A binder at this site has to cover a strip of hydrophobic β-strand side chains while accommodating the lysines, arginines and polar amides around it. The target is a bacterial RelE/ParE family toxin from a type II toxin-antitoxin system, and the binder is a nanobody (VHH).

Target sequence: MFEVIYNKQAERALLKLPDNLAKRIRKKMRIIAQNPYGHHNNVTKLKDRPGYRLRVGDWRVIYKILDGQVCILVVKIAPRGSVYR

Starting nanobody: QVQLQESGGGLVQAGGSLRLSCAASGRTDDIVLVGWYRQAPGKEREFVATIFITGRTKYADSVKGRFTISRDNAKNTVYLQMNSLKPEDTAVYYCAAVDVWNYKGSGDLPEEYGYWGQGTQVTVSS

In silico complex, binder last:
């Protein structure tokens, strides 16, 4: 089972969210971590880099699977339209 | 846009100890590992140690049991505790960091490291 790690930007973003939304994001990431390469609703591969985007309401969760470390790193949590970078 | 600054180098007698620090600043959110390399005069830069975002560590065989890498996330600082120092440890020590998008899974490949400090001199006398 993969460990889910949130970087500093993602942790700061979660702290600013309403508790229910933050808990929902954390729960969906735990489910993804149980089978990271399996099918998950609202998940798409990123276009120009090796990572994934999870949609939760109006928010986007950008993450990368770090196979060698058996973890998923959440790189960014941001509203729709501001995740492009 | 990541700046790395080493500190803690100096002159120490064989058998002694030093602690190196690597303070990171700028856009550090995407950094997935920080490592130490060293370069003695006339030699190629060599891997010393790395610490991954998970806390997992890796060491060169020549330093295992003597050096310990650690991280203080609150200070954005990685440390290299160097014990039982030998004259062979004399070198410029460089801090380096890997961005998540360039990470390839090993942590001891210098081409993965996109950010480098300017180095700190460690001199171990007999």
């Amino acid at each position: 089972m993969f460990e889910v790690i949130y970087n500093k930007q993602a942790e700061r973003a979660l702290l600013k969210l309403p508790d229910n939304l933050a808990k929902r994001i954390r729960k969906k990431m735990r489910i993804i971590a149980q089978n990271p390469y399996g099918h998950h609703n609202n998940v798409t591969k990123l276009k120009d880099r090796p990572g994934y985007r999870l949609r939760v309401g109006d928010w986007r969760v950008i993450y990368k699977i770090l196979d060698g470390q058996v973890c998923i790193l959440v790189v960014k949590i941001a509203p729709r339209g501001s995740v492009y970078r | 846009q990541v700046q790395l600054q080493e500190s803690g180098g100096g002159l120490v007698q064989a058998g002694g100890s030093l602690r190196l620090s690597c303070a990171a600043s700028g856009r550090t959110d995407d950094i997935v590992l920080v490592g130490w390399y060293r370069q003695a005069p006339g030699k190629e830069r060599e891997f010393v140690a790395t610490i991954f975002i998970t806390g997992r560590t890796k060491y060169a065989d020549s330093v295992k049991g003597r050096f310990t890498i650690s991280r203080d996330n609150a200070k954005n600082t990685v440390y290299l505790q160097m014990n039982s120092l030998k004259p062979e440890d004399t070198a410029v020590y460089y801090c380096a960091a890997v961005d998540v998008w360039n990470y390839k899974g090993s942590g001891d490949l210098p081409e993965e490291y996109g950010y480098w400090g300017q180095g700190t001199q460690v001199t171990v006398s007999s």

Every structure described here, and every rise, fall or lack of change in binding, is a computational estimate rather than a measurement. Numbering runs sequentially along each chain and follows no antibody scheme.

In the starting model, the nanobody's CDR3 places V100, W101 and Y103 around target K64 and L66. CDR2 covers target I5, Q69, C71 and L73, while CDR1 and the framework make polar contacts with target N7, K8 and R12. Each trial mutates the best nanobody so far, called the parent, and is compared with it.

Trial 1 makes D29Y in CDR1, where the aspartate forms a salt bridge with target R12 and a backbone hydrogen bond to N7. Computed binding goes down. The tyrosine lies against target K8 and hydrogen-bonds to R12, while binder N76 loses its bond to K8. The ring apparently does not repay the polar contacts it displaces.

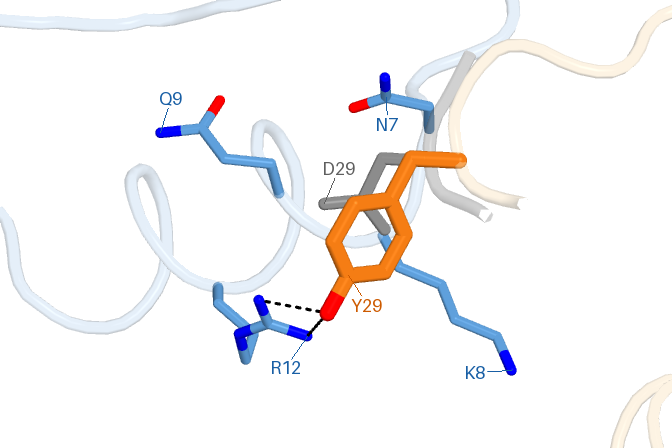
D29Y, with the old side chain in gray, the new one in orange and target N7, K8, Q9 and R12 in blue. Throughout, dashed lines are the polar contacts of just the one model drawn; the text goes by what most predictions agree on, which may be fewer bonds.

Trial 2 tests Y103P/L109R in CDR3. Y103 rests on target L66, and L109 has no lasting target contact. Computed binding goes down sharply, and the nanobody can no longer be placed reliably. Proline removes an aromatic ring and constrains the loop, a plausible cause, although the arginine may contribute.

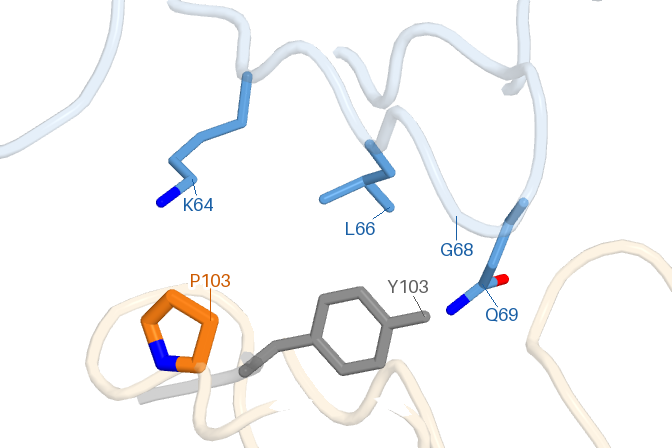
Y103P beside target K64, L66, G68 and Q69.

Trial 3 is F52E, at a CDR2 position that touches target Q69. Computed binding goes up, and F52E enters the parent. The glutamate still touches Q69, but contacts shift elsewhere. Binder V32 gains a backbone hydrogen bond to Q69 as T54 loses its own bond there, and D29 trades its salt bridge for contact with target N7 and a bond to the Q9 backbone. A carboxylate may suit this polar spot on a basic target better than a phenyl ring does.

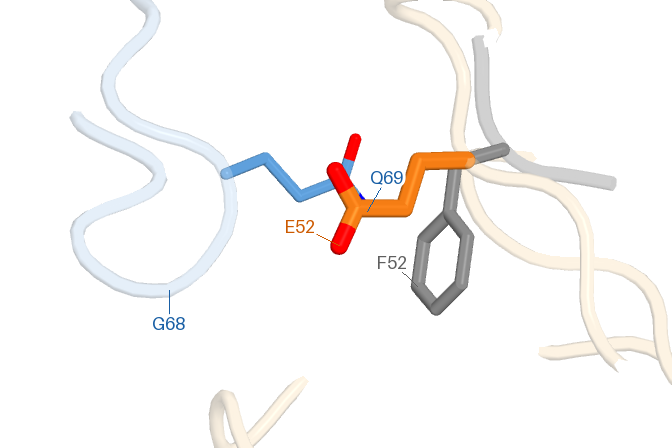
F52E next to target G68 and Q69.

Trial 4 introduces D29F/W101F. D29 now touches target N7 and K8 and bonds to the Q9 backbone, while W101 spans target R49, P50, K64 and V75. Computed binding goes far down. F29 touches only Q9, and F101 only P50. The smaller ring at 101 probably cannot cover what the indole does, but the lost hydrogen bond at 29 could also matter.

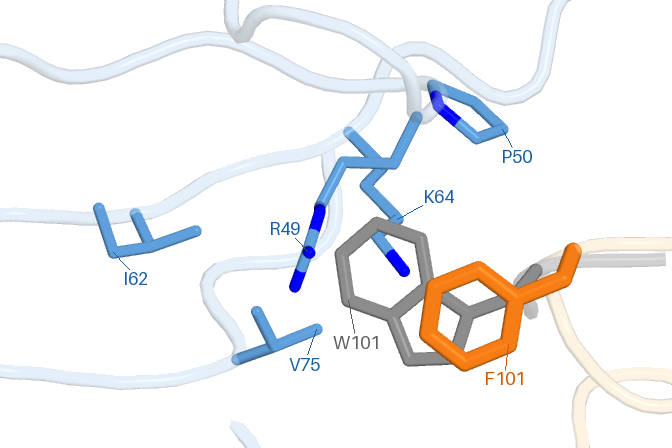
W101F among target R49, P50, I62, K64 and V75.

Trial 5, D29Y/W101F, replaces the same two residues, with their contacts around target K8 and P50. Again computed binding goes down steeply. Y29 meets target K8 and Q9 and hydrogen-bonds to R12, while F101 only grazes P50 and K64. D29Y alone costs less in trial 1, which points toward W101F, though the parents differ.

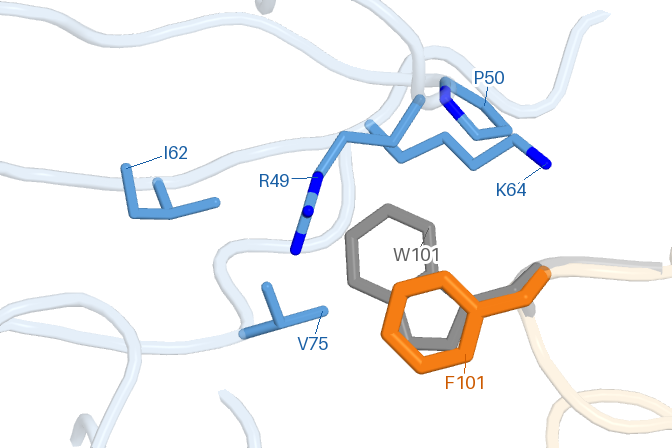
W101F in trial 5, with target R49, P50, I62, K64 and V75.

Trial 6 makes D29S/R56W, changing the aspartate beside target N7, K8 and Q9 and a CDR2 arginine with no consistent partner on the target. Computed binding goes down by a wide margin. No dependable model of the complex emerges, so contacts cannot show which mutation is responsible.

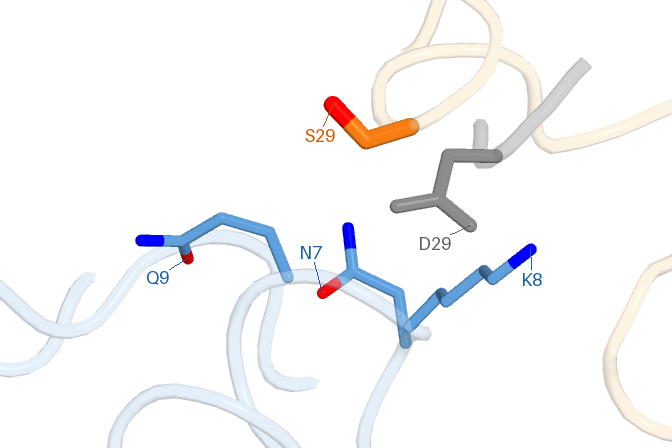
D29S near target N7, K8 and Q9.

In trial 7, T54A/S106G shortens a CDR2 threonine lying against target C71 and a CDR3 serine that does not regularly meet the target. Computed binding goes up, and both mutations carry forward. A54 brushes target E3, I5 and Q69, and binder R56 gains a hydrogen bond to the target G68 backbone. Alanine may let CDR2 settle differently, or glycine may ease a turn in CDR3; the trial does not separate them.

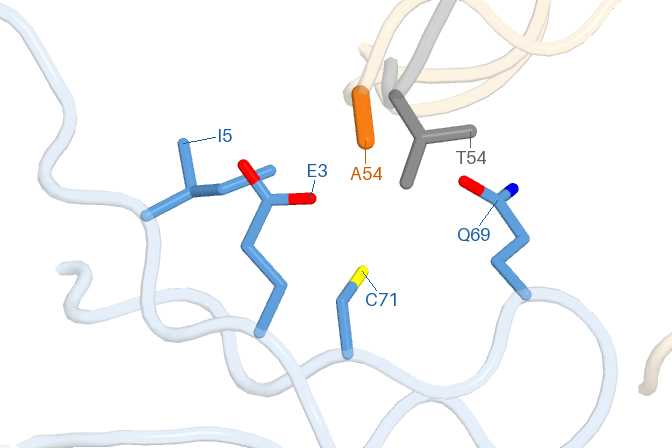
T54A with target E3, I5, Q69 and C71.

Trial 8 tests L33I/N102D. L33 in CDR1 has only glancing contact with target Q69, and N102 in CDR3 has no stable contact. Computed binding is essentially unchanged, so the parent stays. Neither new side chain engages the target any further. Binder W101 adds contact with target G51, and Y103 bonds to the backbones of target G68 and Q69, without evident benefit.

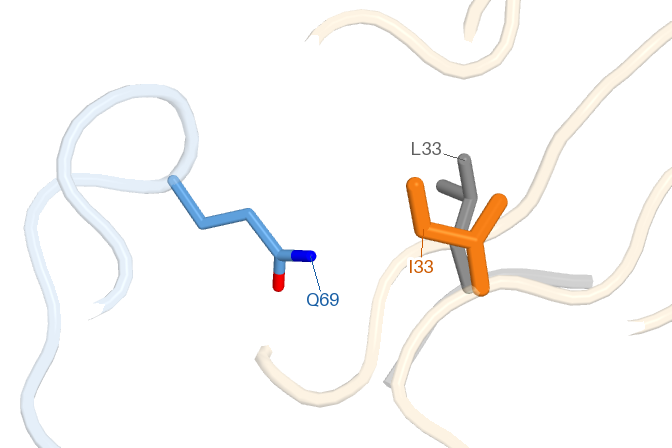
L33I beside target Q69.

Trial 9 applies A54P/W101F. A54 lightly touches target E3, I5 and Q69, and W101 covers L46, R49, P50, K64 and V75. Computed binding goes down heavily, leaving the binding geometry uncertain. The loss agrees with the earlier W101F variants, although proline could also distort CDR2.

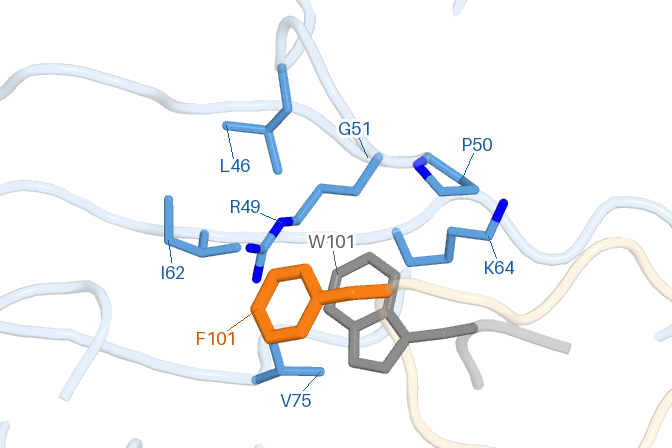
W101F with target L46, R49, P50, G51, I62, K64 and V75.

Trial 10 takes L33I alone, at the leucine that skims target Q69. Computed binding goes down. Isoleucine skims Q69 too, and binder Y103 again bonds to the target G68 and Q69 backbones, so the contacts do not explain the loss. Comparison with trial 8 suggests that N102D offsets a cost of L33I.

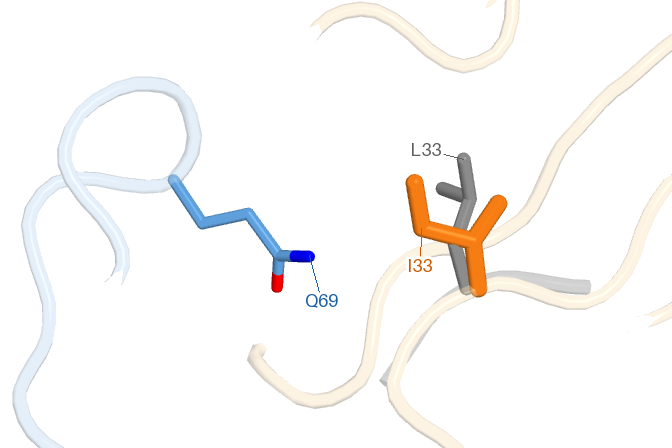
L33I in trial 10, with target Q69.

Trial 11 is D29G/I53L. D29 contacts target N7, K8 and Q9, while I53 sits on I5 and L73 and makes a backbone hydrogen bond to Q69. With this pair, computed binding goes down. L53 keeps those contacts and adds target C71, and binder Y103 gains a bond to Q69. However, G29 makes only a backbone bond to target N7, and binder D30 loses its bond to that residue. A looser CDR1 is one possible cause, and a poorer fit of leucine is another.

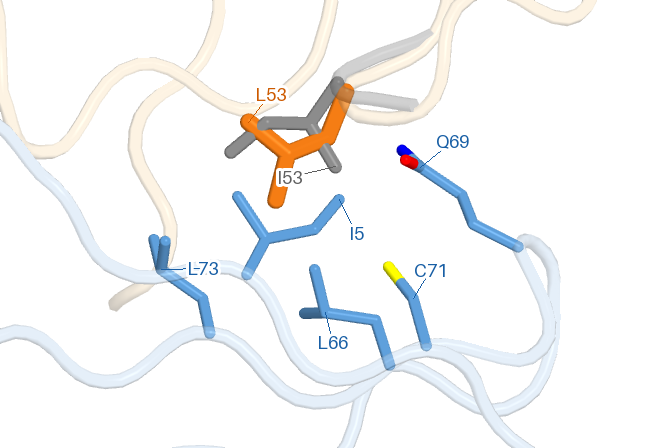
I53L among target I5, L66, Q69, C71 and L73.

Trial 12, E52F, restores the original phenylalanine where glutamate touches target Q69. Computed binding goes down sharply. The ring also touches Q69; binder A54 gains contact with target C71, Y103 gains a backbone bond to target K64, and D29 loses contact with target K8. These shifts explain little, but the predictions now prefer glutamate in two backgrounds, possibly for its charge.

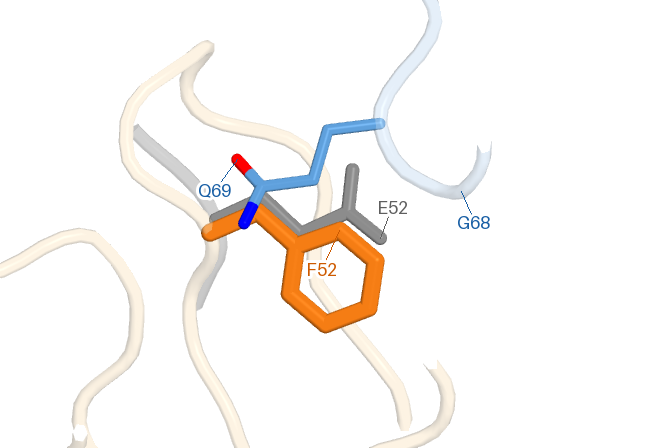
E52F next to target G68 and Q69.

Trial 13 makes D99E/D108E, lengthening two acidic CDR3 side chains that lack persistent target contacts. Computed binding goes up, and the pair joins the parent. Neither glutamate engages the target consistently, but binder Y103 gains a backbone hydrogen bond to target K64. One or both mutations may help shape the loop. That bond also appears in trial 12, so it does not guarantee a gain.

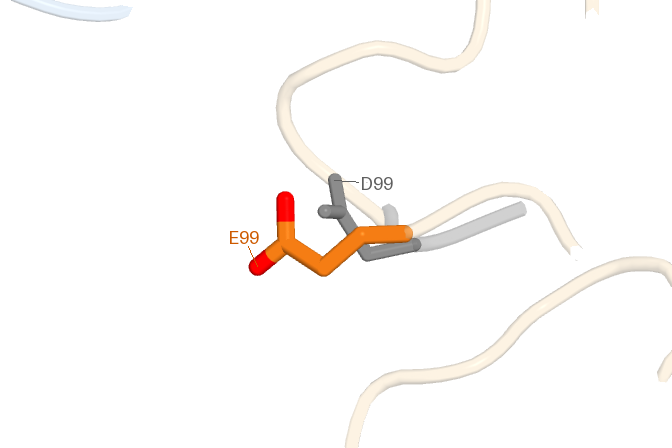
D99E, with no target residue close enough to be drawn.

Trial 14 tests D30L/Y103S. D30 hydrogen-bonds to target N7, and Y103 lies against L66 and Q69 while its backbone bonds to K64. Here computed binding goes down. L30 merely brushes target V75, and S103 keeps only the backbone bond. The bonds from binder R56 to target G68 and from binder V100 to target K64 also disappear. Losing a polar anchor and an aromatic surface together probably loosens the wider interface.

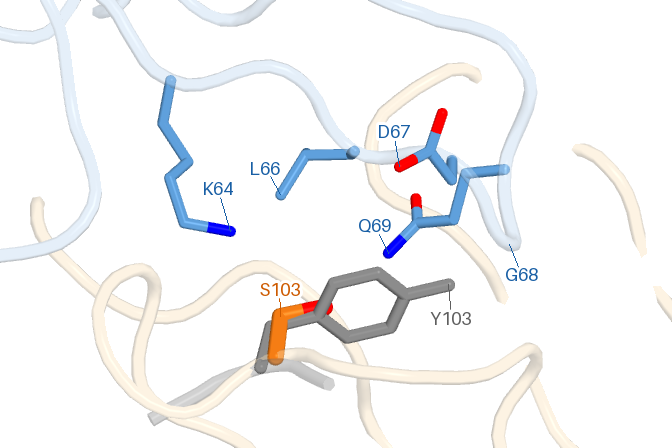
Y103S beside target K64, L66, D67, G68 and Q69.

Trial 15 is I53W, where isoleucine nestles among target I5, C71 and L73 and bonds through its backbone to Q69. Computed binding goes far down, with no trustworthy placement of the nanobody. The indole is probably too bulky for this patch.

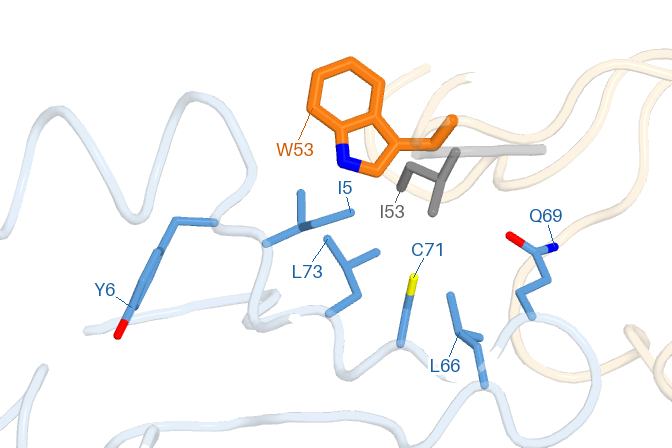
I53W overlaid on the parent's pose, with target I5, Y6, L66, Q69, C71 and L73.

Trial 16 introduces V100E/W101F. V100 touches target K64, L73 and V75 and makes a backbone bond to K64, while W101 reaches L46, R49, P50, G51, I62, K64 and V75. Computed binding goes down steeply, and the complex cannot be modelled with confidence. Despite the nearby lysine, glutamate would face largely nonpolar surface, which may compound the loss of the indole.

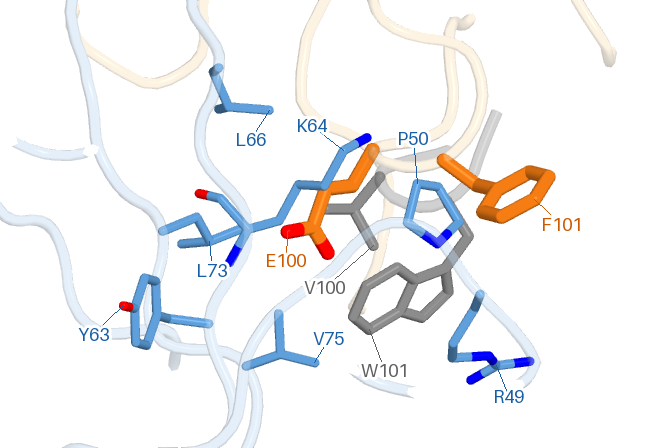
V100E/W101F overlaid on the parent's pose, with target R49, P50, Y63, K64, L66, L73 and V75.

Trial 17, W101Y/Y103D, changes the tryptophan on that same broad patch and the tyrosine against target K64, L66 and Q69. Computed binding goes down greatly, and the new contacts are too uncertain to read. Tyrosine may be too small at 101, and aspartate would put a charge beside hydrophobic L66.

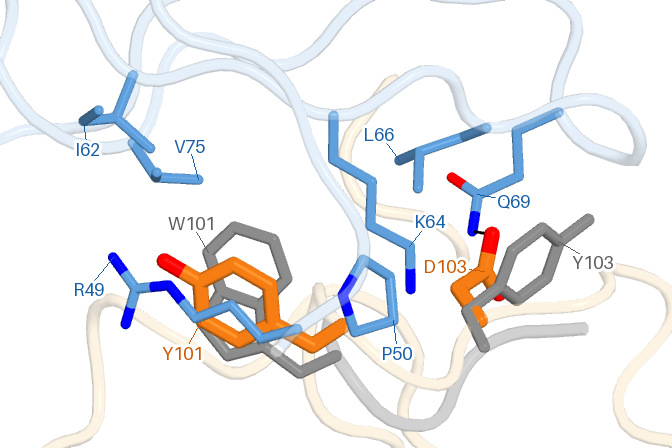
W101Y/Y103D with target R49, P50, I62, K64, L66, Q69 and V75.

Trial 18 makes D30V/W101Q, replacing the aspartate bonded to target N7 and the tryptophan spanning target L46, R49, P50, G51, I62, K64 and V75. Computed binding goes down sharply. V30 has no lasting contact, Q101 only grazes K64, and binder V100 and Y103 both lose their backbone bonds to K64. This suggests that the indole also helps hold CDR3 in position, although D30V may share in the loss.

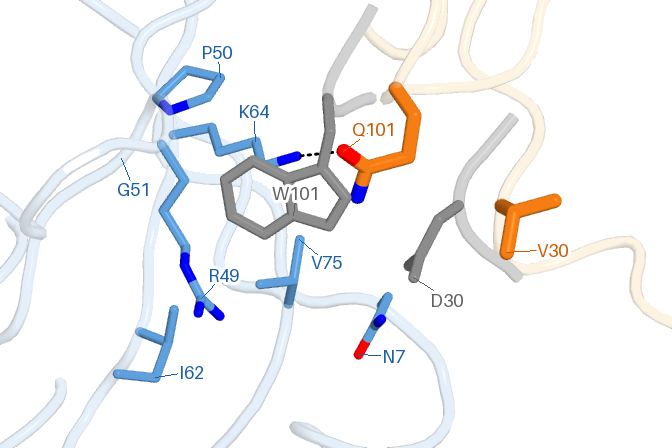
D30V/W101Q with target N7, R49, P50, G51, I62, K64 and V75.

The best design comes from trial 13 and carries F52E/T54A/D99E/S106G/D108E. Its computed binding is far above that of the starting nanobody, and its interface is predicted with confidence.

Final nanobody: QVQLQESGGGLVQAGGSLRLSCAASGRTDDIVLVGWYRQAPGKEREFVATIEIAGRTKYADSVKGRFTISRDNAKNTVYLQMNSLKPEDTAVYYCAAVEVWNYKGGGELPEEYGYWGQGTQVTVSS

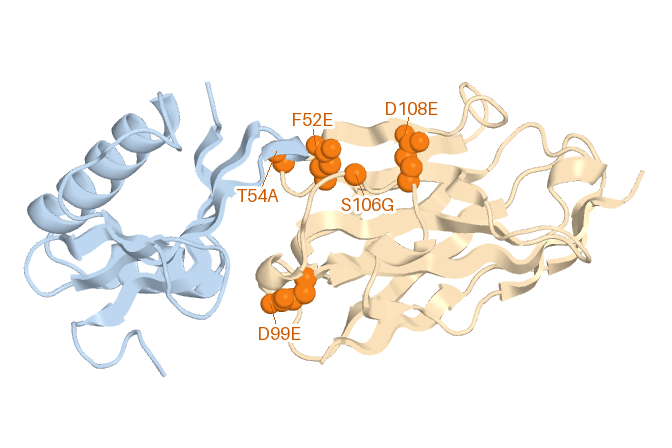
The final complex, with the target in pale blue, the binder in pale orange and side chains that differ from the start as orange spheres.

The predictions favor a binder that covers this target's hydrophobic strip with well-matched shapes. Binder W101 supplies a large aromatic surface between the target's P50 loop and I62, K64 and V75. Compact V100 and I53 cover target L73 and its neighbours, and Y103 lies over target L66. Hydrogen bonds from the binder's backbone secure this arrangement, running from V100 and Y103 to target K64 and from V32 and I53 to target Q69.

Around that core, the predictions favor glutamate over phenylalanine at binder position 52, the best isolated preference here. They also support keeping D29 and D30 near target K8 and N7, and R56 near target G68. The small residues A54 and G106 and the glutamates E99 and E108 are supported only as pairs. The predictions argue against tryptophan at 53, tyrosine at 29 and L33I on its own. Every variant that replaces W101 or Y103 also loses computed binding, always alongside a second mutation, so both rings are best retained.